# Reshaping a minibinder for a VTC domain

The surface this binder covered was built largely of β-strands, with a helix and several loops alongside. It belongs to a VTC domain-containing protein from a Chloroflexota bacterium, and the sequence shown may be a single domain of that protein.

Target sequence: MDEKLRYEVKMVFDALRLDEVRSWVYAHIDAFSVAYPPRQVNNIYFDTIERDLMMEHIDGVANRAKVRFRWYGESWVAQNGQIEIKMKQGQLGYKKNQPILAEIDIAQLTWVEIIRILQENSAGDFPSLLDNLAPVMINQYRREYYESMDGAIRVTLDYRMCAFEQSFGLSPNLNFEQPLRNNVIIEMKATKNNHKRIADSLAEFPLYCSQNSKYLNGMEYAI

Starting binder, 63 residues: MLILEFPADTPLGTAVDRMFEEAEDEASFIVDDDDDYTITATVTYDDDTGMIRVEGTIEIDEN

In silico complex, binder last:
């Protein structure tokens, strides 16, 4: 039986509840412990021009692709990044990932230069796909990593988000943050035979949804 | 995408379990036996309706 992670749950809370959420992870009966040191996550999101995205939603045109480039660390010099494509075909989604080994100085390069580097250092559909996409958002947040004692559930806690809208500039906007509702995202992942295991784990989280978490300002591309 | 809504006092484990059951039933018709796939349940709260909203997606992993 394949032991790959099959089930994911994402839940969004107000940032004022960060300490509450973290304390419940520490006190949880599943005995979560730190699985990896906390680190900063950085993302560039590429998408169609906003008008085309709205048309896809309104008239149901499928098969739009979204691309994310992610790297870790507190520098605008991306090292050992990853590029991900997500596509939708009917009711079913598809995702692919590949590493980008090139070093990319986001703070010093133009978008044309950044995209060229991504195209030159990727394979398959990624190079040609990027011809039709534009940068729309850069975000950064801190991620904490936890794992249950039996190893069946992994939990991440994301917080302290910064978001920078990208709208037709020649160079990345790294200076003008969007006003942001600070949200906390908890994500739980489990293997194929363990969907009930996630539900059982959630029953031991005395968390309740509150606030209108539907409006995610800058996180909408992350979920 | 699958969408389920629940009263705000619904236990989150119950809501998520229902979404996973619906998504697995759907996957049984559209995903091949040897495919690796991921079911994601995204839980939000809507002040306008007073409901918990759970959105479910099925994604094939092609890596």
């Amino acid at each position: 039986m394949d032991e790959k992670l099959r089930y994911e749950v994402k839940m969004v809370f107000d940032a004022l509840r960060l300490d509450e959420v973290r304390s419940w992870v520490y006190a949880h009966i599943d005995a979560f412990s730190v699985a990896y040191p906390p680190r900063q996550v950085n993302n560039i999101y590429f998408d169609t021009i906003e008008r085309d995205l709205m048309m896809e939603h309104i008239d149901g045109v499928a098969n739009r692709a979204k691309v994310r480039f992610r790297w870790y660390g507190e520098s605008w010099v991306a090292q050992n990044g990853q590029i991900e494509i997500k596509m939708k075909q009917g009711q079913l989604g598809y995702k692919k990932n590949q590493p980008i080994l090139a070093e990319i100085d986001i703070a010093q390069l133009t978008w044309v230069e950044i995209i060229r580097i991504l195209q030159e250092n990727s394979a398959g559909d990624f190079p040609s796909l990027l011809d039709n996409l534009a940068p729309v958002m850069i975000n950064q947040y801190r991620r904490e990593y936890y794992e249950s004692m039996d190893g069946a559930i992994r939990v991440t806690l994301d917080y302290r988000m910064c978001a920078f809208e990208q709208s037709f500039g020649l160079s990345p906007n790294l200076n003008f943050e969007q006003p942001l509702r600070n949200n906390v995202i908890i994500e739980m992942k489990a293997t194929k035979n363990n969907h009930k295991r996630i539900a059982d784990s959630l029953a031991e989280f005395p968390l309740y949804c509150s606030q209108n978490s539907k409006y995610l300002n800058g996180m909408e591309y992350a979920i | 995408m699958l969408i389920l809504e629940f009263p705000a006092d619904t236990p989150l484990g119950t809501a998520v379990d229902r979404m996973f059951e619906e998504a697995e039933d759907e996957a049984s018709f559209i995903v091949d036996d040897d495919d690796d796939y991921t079911i994601t349940a995204t839980v939000t709260y809507d002040d306008d309706t007073g409901m918990i909203r759970v959105e479910g997606t099925i994604e094939i992993d092609e890596n």

The binder's second strand paired with the target's backbone from Arg6 to Lys10, and its third strand paired at the target's Gly93 and Lys95. Its helix lay over the target's Tyr7, Val9 and the helix around His195.

All the structures and binding outcomes here were computed, and none came from an experiment. A script chose mutations in the binder, and each mutant was compared with the baseline, the best design up to that point.

## E26D/E59I

E26D/E59I was predicted to weaken binding, so the starting design remained the baseline. In the binder's helix, Glu26 and Asp26 both only grazed the target's Gln91. On the third strand, Glu59 had formed a salt bridge with the target's Lys86, whereas Ile59 lay against Gly93, Tyr94 and Lys95. The binder's Asp61 also lost its salt bridge to Lys95. These losses may have added up, but neither mutation can be singled out.

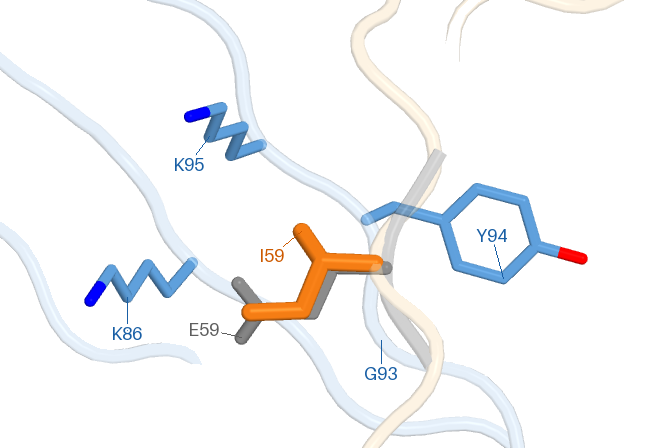
E59I beside the target's Lys86, Gly93, Tyr94 and Lys95, with the old side chain gray, the new one orange and target residues blue. These views use one predicted model apiece and draw its polar contacts as dashes; the text follows the consensus of the predictions, so the two can differ.

## I39V/V43A

Predicted binding weakened with I39V/V43A, and the pair was dropped. Both mutations shortened side chains on the binder's second strand. Val39 kept the isoleucine's backbone pairing and its contact with the target's Tyr7. Ala43 added backbone pairing with the target's Val12 but no longer reached Met11. The extra pairing apparently could not make up for the smaller nonpolar surface.

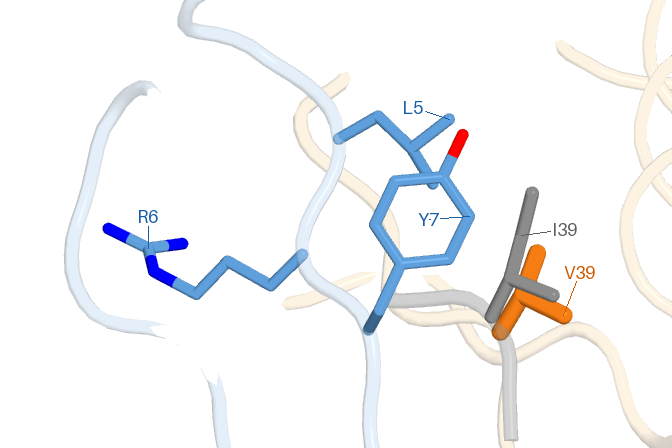
I39V near the target's Leu5, Arg6 and Tyr7.

## Y37W/V43M

Y37W/V43M was predicted to strengthen binding and became the baseline. On the binder's second strand, Tyr37 had hydrogen-bonded to the target's Arg6 and rested against it. Trp37 paired with that residue backbone to backbone and leaned on Leu5. Further along, the binder's Met43 kept the valine's contact with the target's Met11 while extending the pairing to Val12. A longer seam with its nonpolar cover intact may explain the gain, though the credit belongs to the pair.

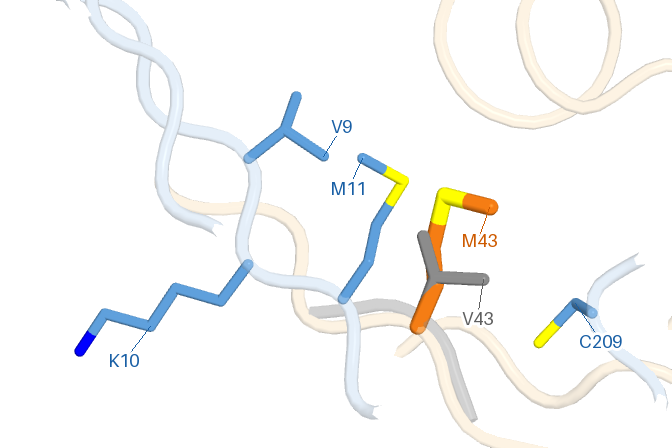
V43M among the target's Val9, Lys10, Met11 and Cys209.

## D17L/Y45F

For D17L/Y45F, the prediction was much weaker binding, and the baseline stood. The binder's helical Asp17 had only brushed the target's Lys196 and Ala199, while Tyr45, on the second strand, had lain along the target's loop from Cys209 to Asn212. The mutant could not be placed reliably on the target, so its contacts are unknown. It had lost both a charge and a hydroxyl, and either might have mattered.

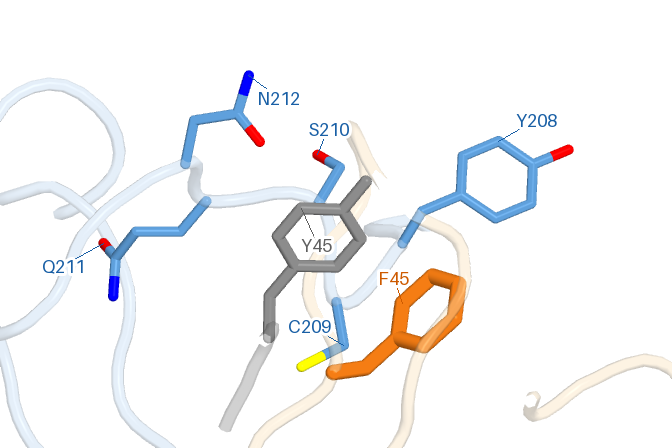
Y45F, laid onto the earlier design's pose, beside the target's Tyr208 through Asn212.

## M1Q/A41E

M1Q/A41E weakened predicted binding and was set aside. At the binder's N-terminus, Gln1 lacked the backbone hydrogen bond that Met1 had made to the target's Gln91. On the second strand, Glu41 kept the alanine's pairing and reached the target's Tyr7 and Val9, hydrogen-bonding to the tyrosine. Meanwhile the binder's Glu24 lost Tyr7, and its Phe20 lost Val9. A carboxylate may have been an awkward guest in this largely nonpolar patch.

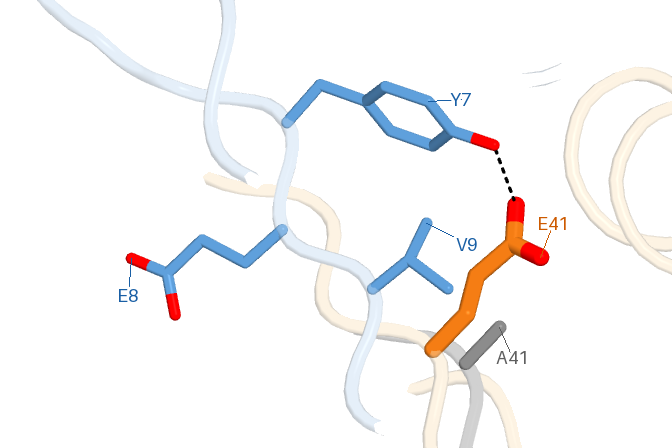
A41E facing the target's Tyr7, Glu8 and Val9.

## E24H/T42E

Predicted binding was essentially unchanged by E24H/T42E, which was not kept. In the binder's helix, His24 traded the glutamate's contacts with the target's Tyr7 for a hydrogen bond to Asp2. On the second strand, Glu42 lay against the target's Lys10, as the threonine had, and also touched Ile223. The hydrogen bond from position 24 to Tyr7 therefore looked replaceable.

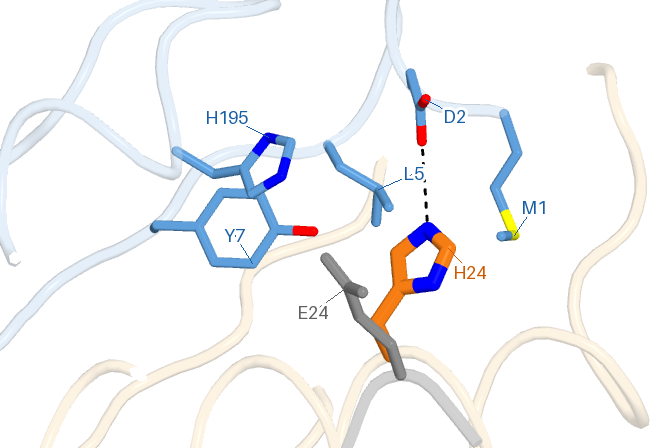
E24H with the target's Met1, Asp2, Leu5, Tyr7 and His195.

## I39L/M43W

I39L/M43W was predicted to weaken binding sharply and was discarded. On the binder's second strand, Leu39 made the same contacts as the isoleucine. Trp43 still met the target's Met11 and reached Cys209, but lost the methionine's pairing with Val12. At the strand's other end, the binder's Trp37 lost its hold on the target's Leu5 and Arg6. A rigid indole, or the loss of strand-favoring β-branching at 39, may have disturbed the seam.

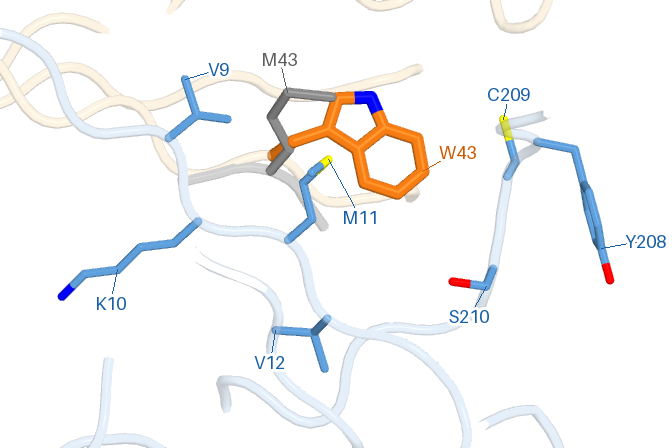
M43W between the target's Val9 to Val12 and Tyr208 to Ser210.

## D34Y/E62Y

D34Y/E62Y left predicted binding about where it was, and the baseline stayed. Both positions lay in binder loops. Asp34 had no lasting contact, and Tyr34 only skimmed the target's Lys4. Like the glutamate before it, Tyr62 sat against the target's Tyr94 and Lys96 and paired with Lys95. The new rings seemed to find little extra surface to cover.

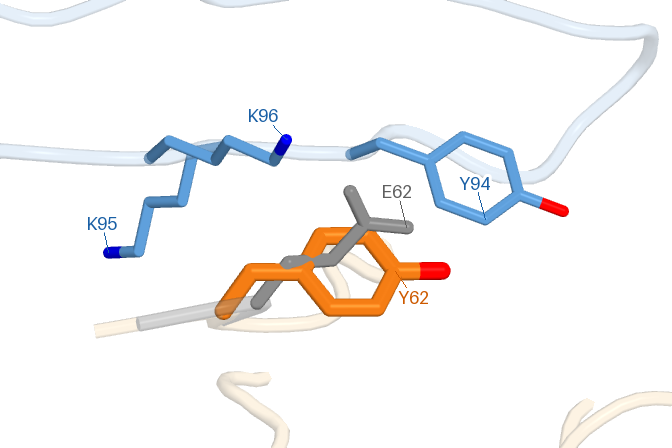
E62Y beside the target's Tyr94, Lys95 and Lys96.

## M1R/I39V

Weaker binding was predicted for M1R/I39V, so it went no further. The binder's Arg1 gave up the methionine's backbone hydrogen bond to the target's Gln91 and brought a positive charge close to Lys88. On the second strand, Val39 stayed paired but this time lost contact with the target's Tyr7. Charge repulsion and thinner packing were both plausible costs.

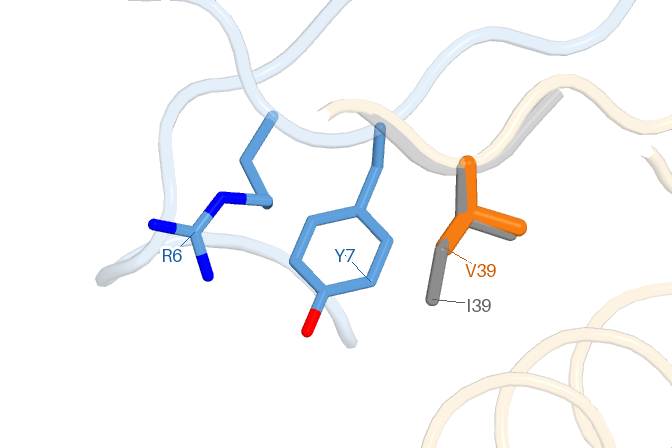
I39V next to the target's Arg6 and Tyr7.

## E59Q/E62F

E59Q/E62F was predicted to weaken binding and was rejected. On the binder's third strand, neutral Gln59 still touched the target's Gly93 but lost the salt bridge to Lys86. Phe62 kept the glutamate's contacts and added packing against the target's Lys95, while the binder's Asn63 came away from Lys96 and Asn97. Since tyrosine had been tolerated at 62, a ring alone seemed an unlikely cause. The lost charge pair and loosened tail may have acted together.

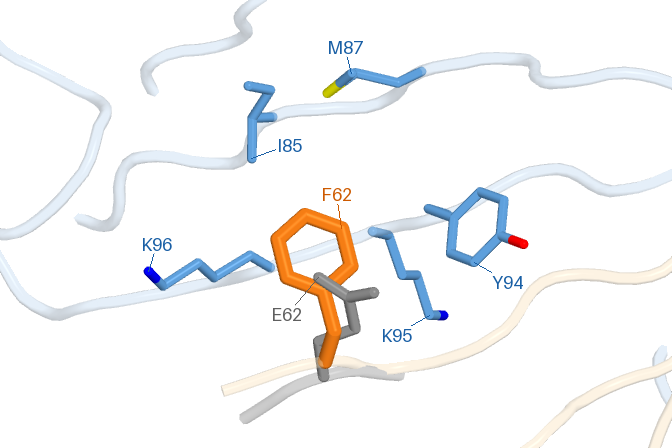
E62F near the target's Ile85, Met87, Tyr94, Lys95 and Lys96.

## F20Q/D61W

With F20Q/D61W, predicted binding weakened, and the baseline held. From the binder's helix, Phe20 had covered the target's Tyr7, Val9 and Ile198, but Gln20 reached only Tyr7. On the third strand, Trp61 rested against the target's Lys95, just as the aspartate had. Replacing a broad ring with a polar amide over a nonpolar patch was the likelier cost, although it was not tested alone.

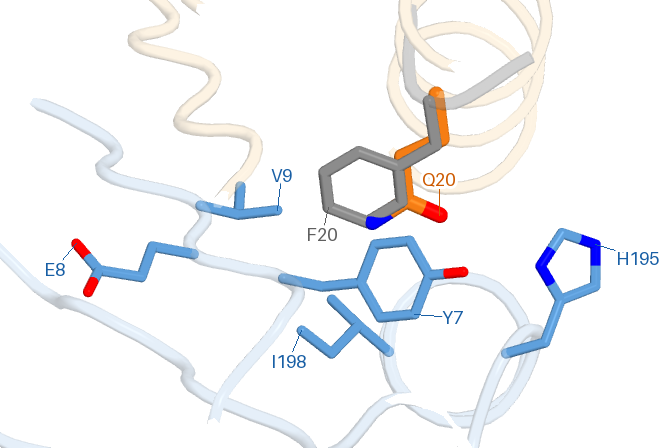
F20Q with the target's Tyr7, Glu8, Val9, His195 and Ile198.

## E24I/I30V

E24I/I30V made no appreciable difference to predicted binding and was not carried forward. In the binder's helix, Ile24 lost the glutamate's hydrogen bond to the target's Tyr7 but nestled against that ring and His195. Val30 met the target's Leu92, as the isoleucine had. Position 24 again appeared tolerant, this time of a nonpolar side chain.

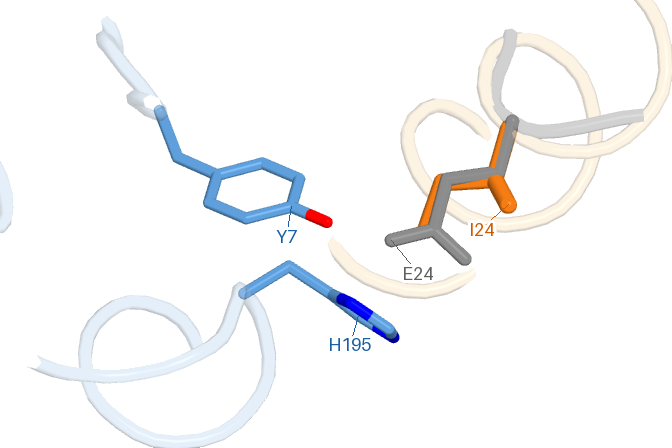
E24I against the target's Tyr7 and His195.

## D35N/I52F

D35N/I52F was predicted to weaken binding and was left behind. Neither the binder's loop position 35 nor its third-strand position 52 made a persistent target contact, before or after. Yet the binder's Thr42 slipped off the target's Lys10, and its Met43 and Thr44 lost Val12. Direct contacts did not explain this, and the effect may have passed through the binder's own fold.

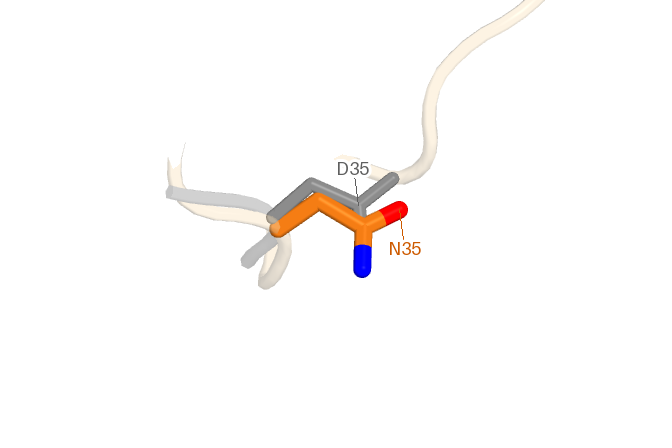
D35N, with no target residue near enough to be drawn.

## A41V/E62L

Stronger binding was predicted for A41V/E62L, which became the baseline. On the binder's second strand, Val41 kept the alanine's pairing with the target's Glu8 and Lys10. In the tail, Leu62 kept the glutamate's contacts with the target's Tyr94, Lys95 and Lys96. The binder's Asp61 gained a salt bridge to the target's Arg6, while its Thr40 lost a hydrogen bond to Glu8. So small a shift explained little, though valine's preference for strands and leucine's fit against a ring and a lysine stem might have helped.

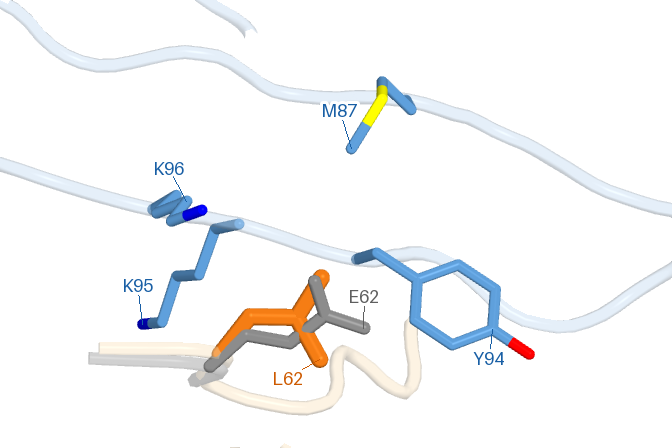
E62L near the target's Met87, Tyr94, Lys95 and Lys96.

## L12Y/V16S

L12Y/V16S was predicted to strengthen binding and took over as the baseline. In the binder's helix, Leu12 had touched only the target's Phe205. Tyr12 reached Met11, Leu202, Phe205 and Cys209, and hydrogen-bonded to the backbone of Leu207 and Cys209. Tyrosine suits such a site, with a ring for the nonpolar walls and a hydroxyl for exposed backbone.

The binder's Ser16 kept the valine's contact with the target's Val9 and gained a hydrogen bond to Tyr7 involving the backbone. The binder's Asp17 now hydrogen-bonded to the target's His195, while its Glu24 left Tyr7. The helix seemed to have resettled, and the gain cannot be divided between the mutations.

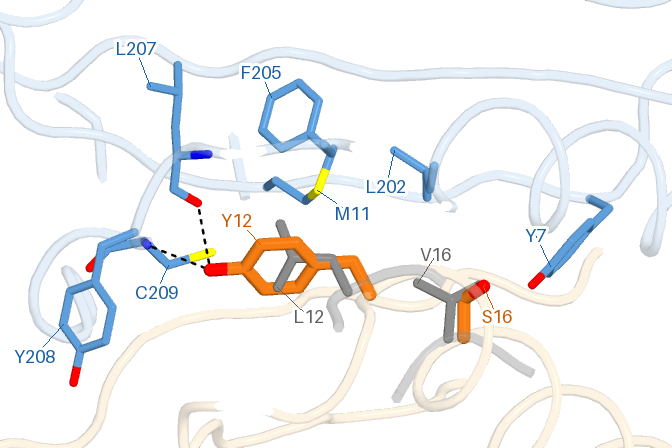
L12Y/V16S with the target's Tyr7, Met11, Leu202, Phe205, Leu207, Tyr208 and Cys209.

## D17S/Y45R

Predicted binding weakened greatly with D17S/Y45R, and the pair was dropped. The binder's Asp17 had held the target's His195 by a hydrogen bond and Lys196 by a salt bridge, whereas Ser17 merely grazed Ala199. The binder's Tyr45 had lain on the target's Cys209 and paired with Ser210 and Asn212, but Arg45 touched only Tyr208. Both the helix and the second strand thus lost an anchor. These positions had now changed together twice, so their separate importance remained unknown.

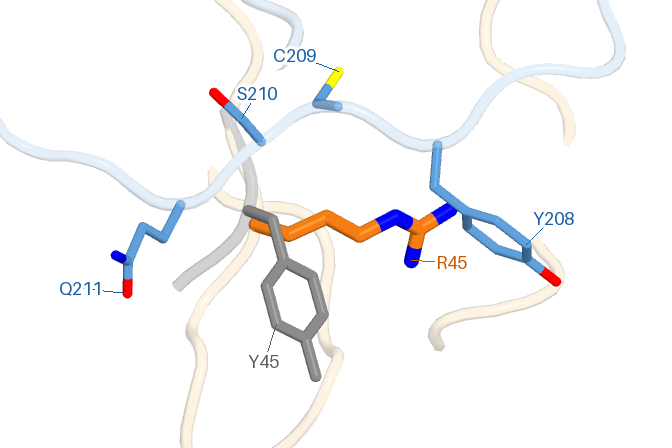
Y45R beside the target's Tyr208, Cys209, Ser210 and Gln211.

## E59T/I60V

E59T/I60V was predicted to leave binding much the same, and the baseline was retained. On the binder's third strand, Thr59 gave up the salt bridge to the target's Lys86 and lay along Gly93, Tyr94 and Lys95. Val60 preserved the isoleucine's backbone pairing and its contacts with the target's Leu92 and Tyr94. The salt bridge was apparently dispensable here, so its loss alone may not explain the earlier mutants at 59.

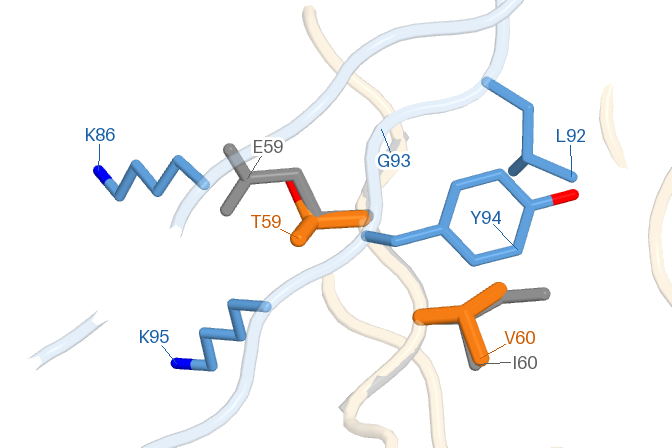
E59T/I60V along the target's Lys86 and Leu92 to Lys95.

## Y12F/F20I

Y12F/F20I was predicted to weaken binding and was not adopted. The binder's Phe12 still sat among the target's Met11, Leu202 and Cys209, but without a hydroxyl it lost the hydrogen bonds to the backbone of Leu207 and Cys209. Further along the helix, Ile20 kept the target's Tyr7 but lost Lys192 and His195. The result fitted a role for the hydroxyl at 12, the ring at 20, or both.

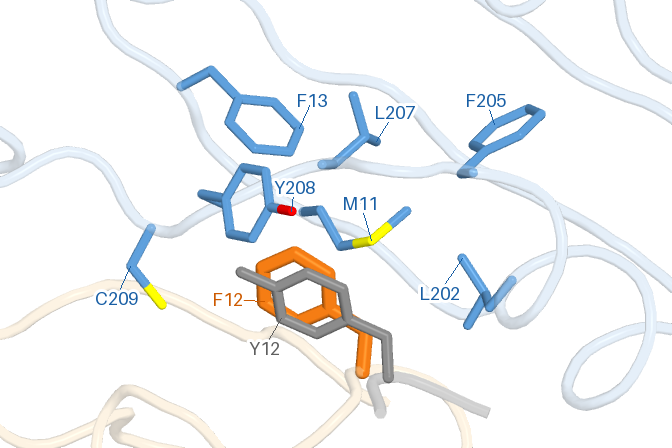
Y12F among the target's Met11, Phe13, Leu202, Phe205, Leu207, Tyr208 and Cys209.

## The resulting design

The best design carried Y37W/V43M, A41V/E62L and L12Y/V16S. It was predicted to bind far more strongly than the starting binder, and its interface was modelled with confidence.

Final sequence: MLILEFPADTPYGTASDRMFEEAEDEASFIVDDDDDWTITVTMTYDDDTGMIRVEGTIEIDLN

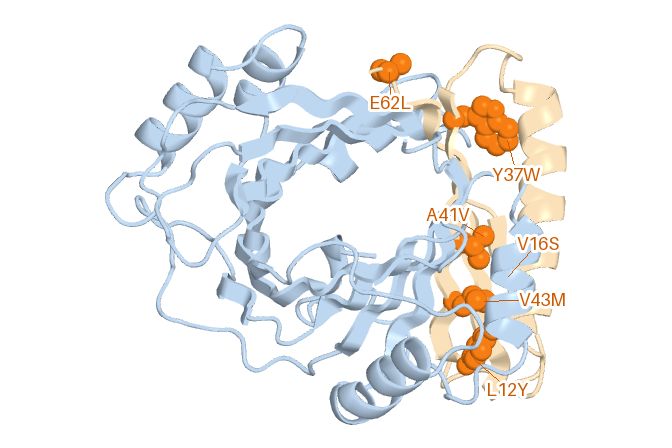
The whole final complex, with the target pale blue, the binder pale orange and side chains that differ from the start as orange spheres.

## What this target wants

The predictions favored a binder that pairs with two strand edges on the target, Arg6 to Val12 and Gly93 to Lys95. Along the first, they favored Trp37, Ile39, a small β-branched Val41 and a flexible, nonpolar Met43. Along the second, they favored aliphatic side chains at binder positions 60 and 62, against the target's Leu92, Tyr94 and Lys96.

On the binder's helix, the preferred set was Tyr12, offering both ring and hydroxyl, a small Ser16, an acidic Asp17 facing the target's His195 and Lys196, and an aromatic Phe20 over its Tyr7. The binder's Tyr45 held the target's loop around Cys209, while binder positions 24, 30 and 34 looked permissive.

The predictions argued against replacing Asp17 and Tyr45 together, shrinking Ile39 or Phe20, and putting alanine or tryptophan at 43. They also disfavored an acid at 41 and a positive charge at the binder's first residue, near the target's Lys88. Because every mutant carried two mutations, these preferences for single positions remain inferences.